The target is Integration host factor-like helix-two turn-helix domain-containing protein.

Target sequence: MALKELTSEEREAARSKALQARTARADLKESFRAGKTTLQSVFETADVDDAIGRMRTVDLLQTLQGVGEVRAAKIMETCGISPNRRLRGLGRRQREALIAYIGR

Starting antibody Fv, with heavy (H:) and light (L:) chains each numbered sequentially: VH: EVQLVQSGAEVKKPGESLKISCKGSGYTTTDFNVAWVRQMPGKGLEWMGMIDMGNSNTRYSPSFQGQVTISADKSITTAYLQWSSLKASDTAMYYCARTTPLDFRSLYYWGQGTLVTVSS VL: DIVMTQTPLSSPVTLGQPASISCRSSQSLLSDKGYNQLSWLQQRPGQPPRLLIYKAINRVSGVPDRFSGSGAGTDFTLKISRVEAEDVGVYYCMQGLQDPFTFGGGTKVEIK

Computed backbone of the complex, before any changes:
Amino acid sequence: MALKELTSEEREAARSKALQARTARADLKESFRAGKTTLQSVFETADVDDAIGRMRTVDLLQTLQGVGEVRAAKIMETCGISPNRRLRGLGRRQREALIAYIGR
Amino acid sequence: EVQLVQSGAEVKKPGESLKISCKGSGYTTTDFNVAWVRQMPGKGLEWMGMIDMGNSNTRYSPSFQGQVTISADKSITTAYLQWSSLKASDTAMYYCARTTPLDFRSLYYWGQGTLVTVSS
Amino acid sequence: DIVMTQTPLSSPVTLGQPASISCRSSQSLLSDKGYNQLSWLQQRPGQPPRLLIYKAINRVSGVPDRFSGSGAGTDFTLKISRVEAEDVGVYYCMQGLQDPFTFGGGTKVEIK
């Protein structure tokens, strides 16, 4: 058996990191919905920030007015992006296609 | 692959002017800040100040206010650090560093540094 | 100005053993958003600084997981679980909560 038991400090650190990630994603979603940031800025940050980088592409797109799960999936299909792809996992051409499609 | 490329090393005499540059490349917007950081020989790091590349607002450490000018040319994604009259005590390595568009309080990318030597 | 105090000044470490670096700030680094605005930087010999940890606990993408940050408020720690030869260099903490951004004095990690 190789299970590692976490200390009380390790459990608290994990909770703090999860909360910070949730906060960062919520802040990003609000900024993106409000037009205060762009896809290019999001992708750049995703390359260094794990909370943003591990965010699902479909979740970001659903912050746009009139874009629900079905429409977000269609946008991703048009841009050649698989349904579960996270932001950091998008290649340069996929990012460019999405930026061009969304226009922001 | 954001990169910051700084201008080359400088050897100057006291009283001379100097402007060094920090050019960004990659798929970046101008929605970020560029900081200048001094490292005197054998010493630690000192934040000199910062410029918002989107609106050109500058902020200086009190220790450097009035001693240097930080500026930018957004059209070529380049920040500058400038002295009107160098002193021997300005001999140091100068780094530019920048934030991301979503975190203006951490310095994610660093240039290679510009060594400035000021001697008589 | 927020004063950043690092200890130790020098940390000679046997290869493969852990290293631990402390940083204390003269006031809390907790922001309005609930983040501690504390960064850890690595400067290898002859190289520019490199960001390892941001907001106290978050590794930059691509930084090995042997580096971890912890702490809150005024007390922060960088740990290297198993020091490798490439980890030699000077480590700095930096606060970005308020202007001027300030750095700790640095901790030199070297192989003994």

All structures and binding outcomes here are computed, not measured.

## Variant 1

L:G34 has no steady target contact, while L:S61 hydrogen-bonds to target V48 and R88. Is L:G34Y/S61Q predicted to bind more tightly or loosely than the starting sequence?

Result: Neither; predicted affinity is similar, so the parent sequence stays. L:Y34 meets target L19, and L:Q61 trades the R88 hydrogen bond for packing. These effects may be small or may cancel.

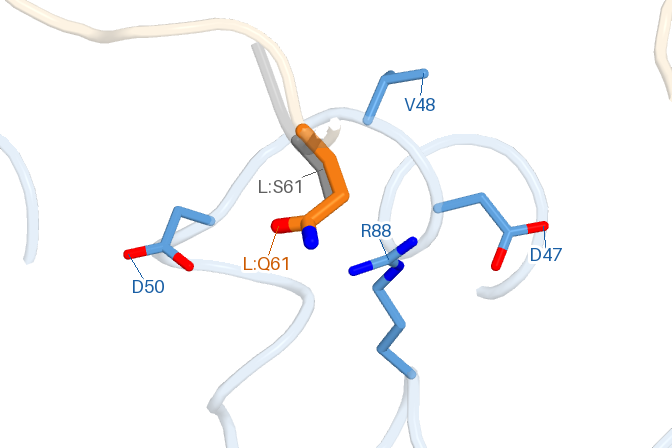
L:S61Q (old side chain gray, new orange) with target D47, V48, D50 and R88 (blue). In every panel, a dashed line is a polar contact in that particular model; the description keeps to bonds found in a majority of the models.

## Variant 2

H:Y27, in CDR-H1, grazes target E44. Does H:Y27N push predicted affinity up or down?

Result: Neither direction, it seems, and the mutation is dropped. Asparagine only brushes target Q40 and E44, suggesting a peripheral position.

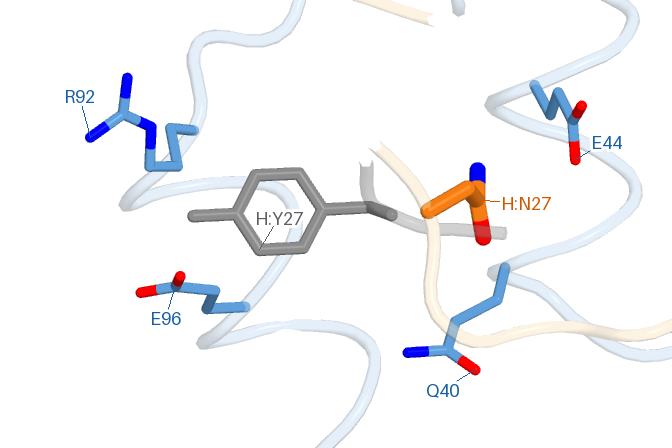
H:Y27N with target Q40, E44, R92 and E96.

## Variant 3

H:P101, in CDR-H3, rests against target S41 and E44. Is H:P101G favourable or unfavourable for predicted binding?

Result: Favourable; this becomes the parent sequence. Glycine only skims target T37, S41 and T45, so added contact does not explain the gain. Removing the proline ring may let the loop settle better against the target helix.

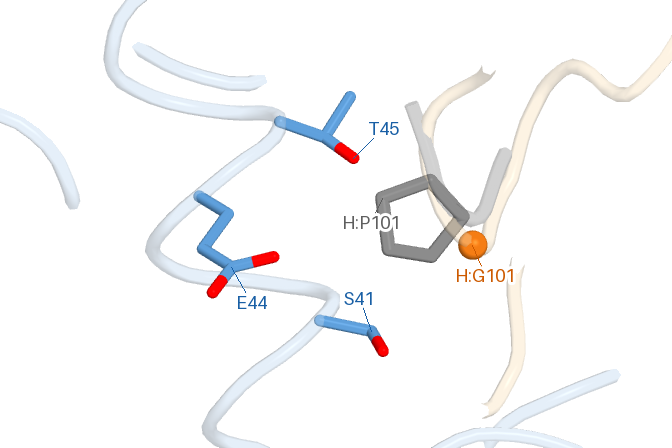
H:P101G with target S41, E44 and T45.

## Variant 4

In CDR-H3, H:L102 contacts target L28, T37 and T45, while H:D103 has no steady partner. Does H:L102Y/D103Y enhance predicted binding?

Result: Yes, and both mutations carry forward. H:Y102 keeps those contacts, adds target S31 and hydrogen-bonds to the D27 and L28 backbones. H:Y103 lies against target T45 and D49, hydrogen-bonding to the latter. The H:G101 backbone gains bonds to target S41 and E44, and H:T100 meets E44, though some light-chain contacts disappear. The tyrosines plausibly fill space while supplying polar partners, and removing aspartate may ease repulsion from target D49. Neither mutation can be credited alone.

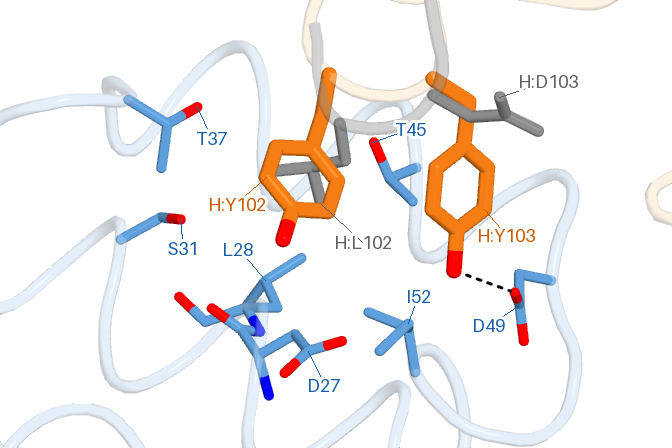
H:L102Y/D103Y with target D27, L28, S31, T37, T45 and D49.

## Variant 5

H:T29, in CDR-H1, lightly touches target Q40. Is H:T29V a tighter or looser predicted binder than the parent sequence?

Result: Far looser, and it is discarded. Valine still grazes Q40, but the binder shifts, losing the H:G101 bond to target E44 and H:Y102 contacts with target D27 and T37. Since valine is similar in size, threonine's hydroxyl may help hold the loop's shape.

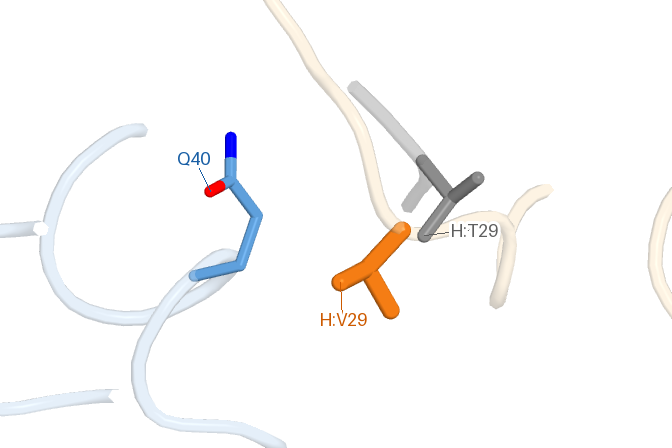
H:T29V with target Q40.

## Variant 6

L:I57, in CDR-L2, sits against target K17 and Q20. Would you expect L:I57L to move affinity up or down?

Result: Down, in the prediction, so isoleucine stays. Leucine only brushes target S16, K17 and Q20. Branching nearer the backbone probably fits this helix surface better.

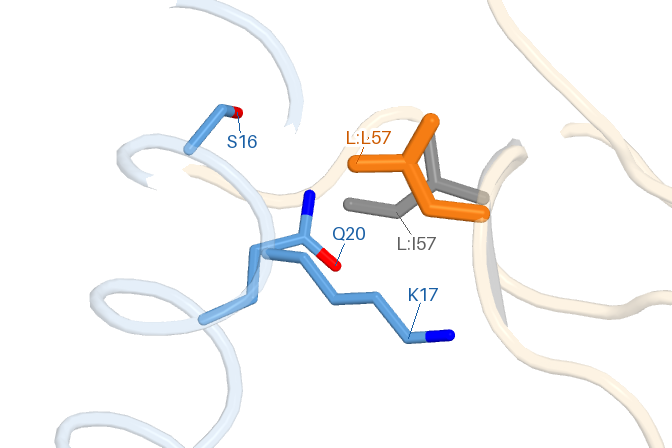
L:I57L with target S16, K17 and Q20.

## Variant 7

The H:G101 backbone bonds to target S41 and E44, and L:I57 contacts target K17 and Q20. Is H:G101A/L:I57L favourable or unfavourable for modelled binding?

Result: Strongly unfavourable; neither mutation is kept. H:A101 touches S41 but loses both bonds, L:L57 makes only glancing contacts, and H:T100 and H:Y102 lose packing. This pair alone cannot apportion the damage.

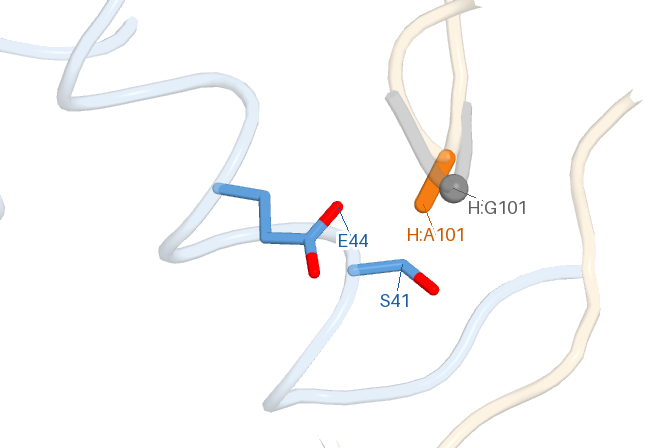
H:G101A with target S41 and E44.

## Variant 8

H:G101 again starts with backbone bonds to target S41 and E44. Does H:G101A alone enhance predicted binding?

Result: No, it greatly reduces predicted binding, and glycine stays. Alanine presses on S41 and keeps the E44 bond, but H:T100 loses target E44, and H:Y102 loses target S31 and T37. One methyl group seems enough to unseat its neighbours.

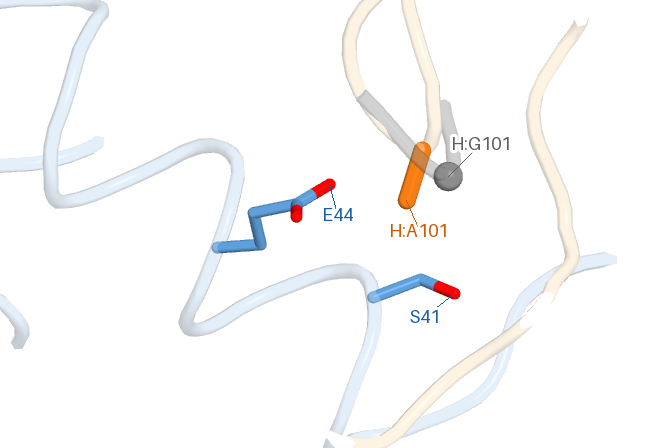
H:G101A with target S41 and E44.

## Variant 9

H:Y108, in CDR-H3, leans on target V48. Is H:Y108F predicted to bind more tightly or loosely than the parent sequence?

Result: More tightly; it becomes the parent sequence. Phenylalanine keeps the V48 contact, and the L:S61 side chain gains a bond to that residue's backbone, while H:Y102 loses its target D27 bond and S31 contact. A ring without a hydroxyl may better suit the nonpolar valine.

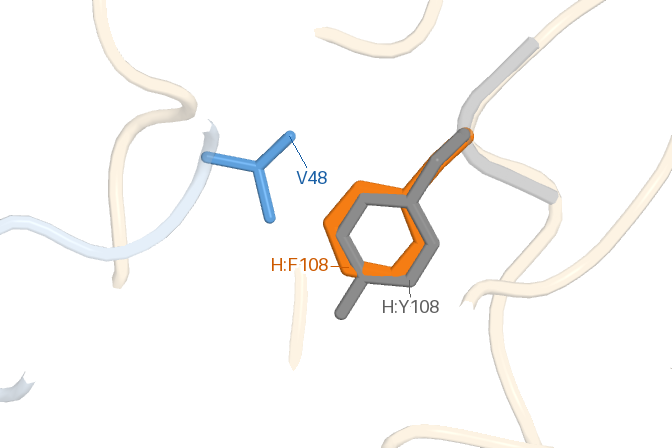
H:Y108F with target V48.

## Variant 10

H:Y27 now has no steady target contact, and H:Y109, in CDR-H3, skims target E44 and V48. Does H:Y27L/Y109T send computed affinity up or down?

Result: Down, so the parent sequence stands. H:L27 grazes E44, H:T109 has no steady contact, and L:S61 loses its side-chain bond to target V48. Either ring might support nearby loops, but the effects are not separated.

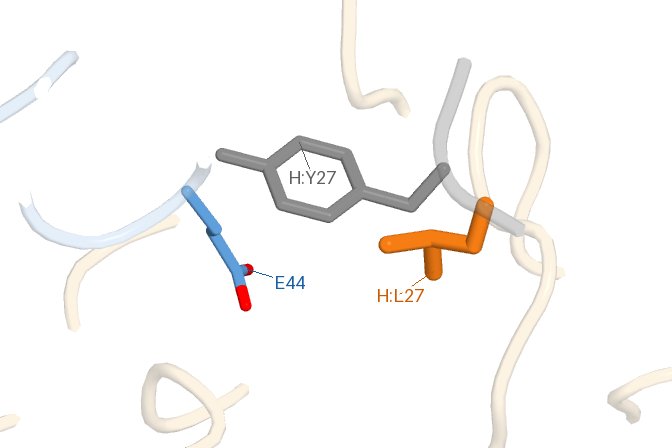
H:Y27L with target E44.

## Variant 11

With H:F108 present, the H:G101 backbone bonds to target E44. Is H:G101A favourable or unfavourable for predicted binding here?

Result: Strongly unfavourable, and it is dropped. Alanine keeps that bond and meets target S41, but H:T100 loses target E44 and H:Y102 loses target T45. Disturbed loop packing again seems likely.

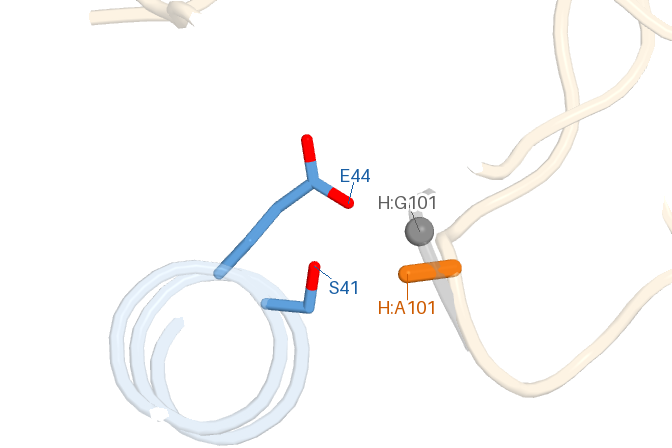
H:G101A with target S41 and E44.

## Variant 12

L:K55, in CDR-L2, just reaches target Q20 and A24. Does L:K55S enhance modelled binding?

Result: No, modelled binding falls sharply, so lysine stays. Serine grazes Q20, while H:T100 loses target E44 and H:Y102 loses target T37, despite new heavy-chain contacts elsewhere. Lysine's sparse contacts explain little; its charge may complement nearby target D49.

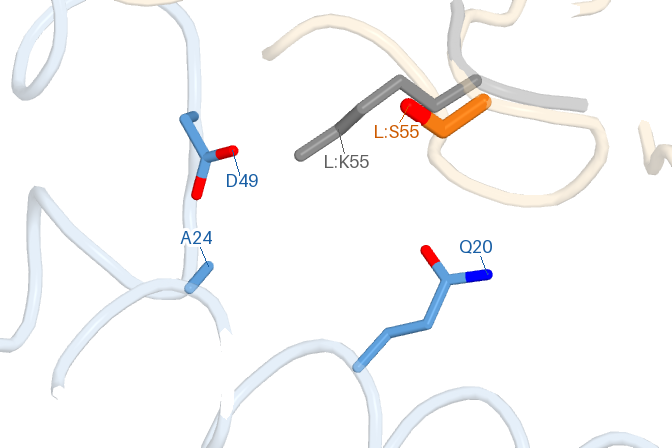
L:K55S with target Q20, A24 and D49.

## Variant 13

H:T29 brushes target Q40, S41 and E44, and the H:G101 backbone bonds to E44. Is H:T29V/G101A a tighter or looser predicted binder?

Result: Far looser, and both mutations are discarded. Valine settles against Q40 and alanine against S41, but E44 loses both the backbone bond and its H:T100 contact. Each mutation was harmful alone, so both may contribute.

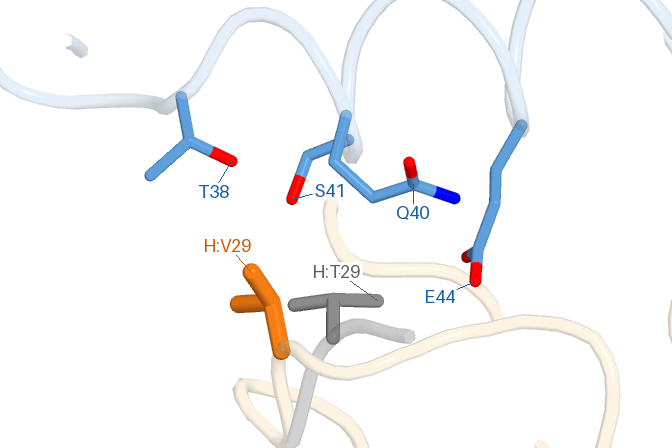
H:T29V with target T38, Q40, S41 and E44.

## Variant 14

H:G101 bonds to target E44, and L:I57 rests on target Q20. With H:F108 present, does H:G101A/L:I57L push predicted affinity up or down?

Result: Far down; the parent sequence stays. Alanine keeps the bond and meets target S41, while leucine moves to target S16. H:T100 and H:Y102 again lose packing, as with alanine alone.

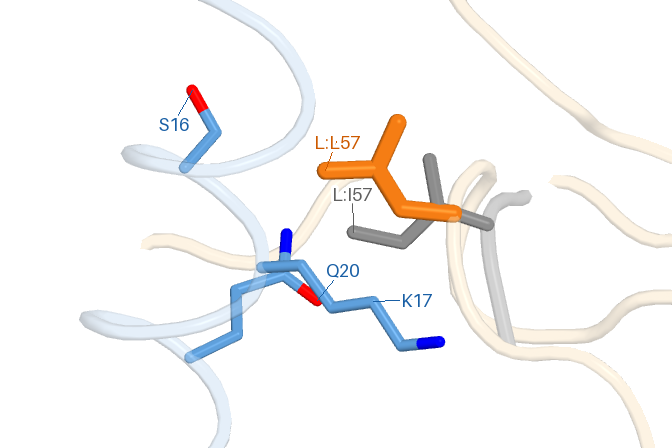
L:I57L with target S16, K17 and Q20.

## Variant 15

L:F101, in CDR-L3, has no steady target contact. Is L:F101W favourable or unfavourable for predicted binding?

Result: Neither; it looks neutral and is not kept. Tryptophan also stays clear of the target. L:S61 loses its side-chain bond to target V48, apparently at little cost.

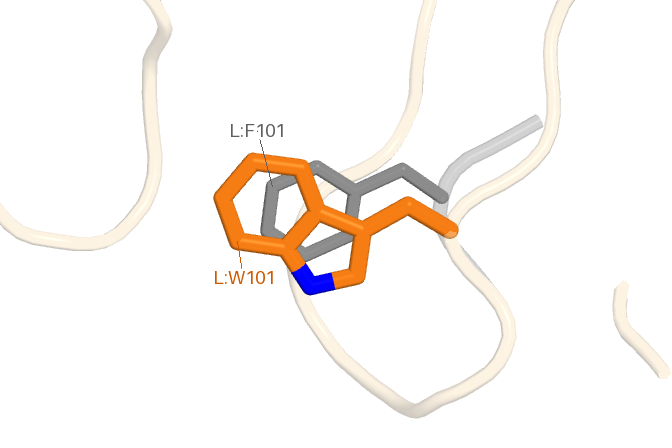
L:F101W, with no target residue close enough to draw.

## What the predictions favour

The best design is variant 9, carrying H:P101G/L102Y/D103Y/Y108F, and is predicted to bind far better than the start.

Final sequence: VH: EVQLVQSGAEVKKPGESLKISCKGSGYTTTDFNVAWVRQMPGKGLEWMGMIDMGNSNTRYSPSFQGQVTISADKSITTAYLQWSSLKASDTAMYYCARTTGYYFRSLFYWGQGTLVTVSS VL: DIVMTQTPLSSPVTLGQPASISCRSSQSLLSDKGYNQLSWLQQRPGQPPRLLIYKAINRVSGVPDRFSGSGAGTDFTLKISRVEAEDVGVYYCMQGLQDPFTFGGGTKVEIK

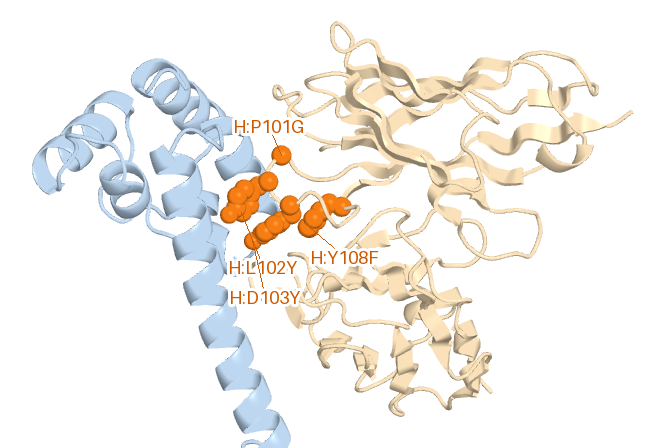
The final complex, with the target pale blue, the binder pale orange and mutated side chains as orange spheres.

The predictions favour an interface centred on CDR-H3. Target E44 takes a salt bridge from H:R98, packing from H:T100 and a backbone hydrogen bond from H:G101, where glycine outperforms both proline and alanine. Tyrosines at H:102 and H:103, tested together, cover target L28, T37 and T45 and hydrogen-bond to the L28 backbone and D49. Target V48 prefers phenylalanine to tyrosine at H:108.

The unchanged light chain supplies polar partners: L:Y35 for target D27, L:Y54 for target D49, L:N58 for target Q20, and L:S61 for target V48, D50 and R88.

The predictions argue against alanine at H:101, valine at H:29, serine at L:55, leucine at L:57 and the H:Y27L/Y109T pair. Light contact does not make a residue safe to replace: H:T29 and L:K55 hardly touch the target, yet the mutation tried at each sharply weakens predicted binding.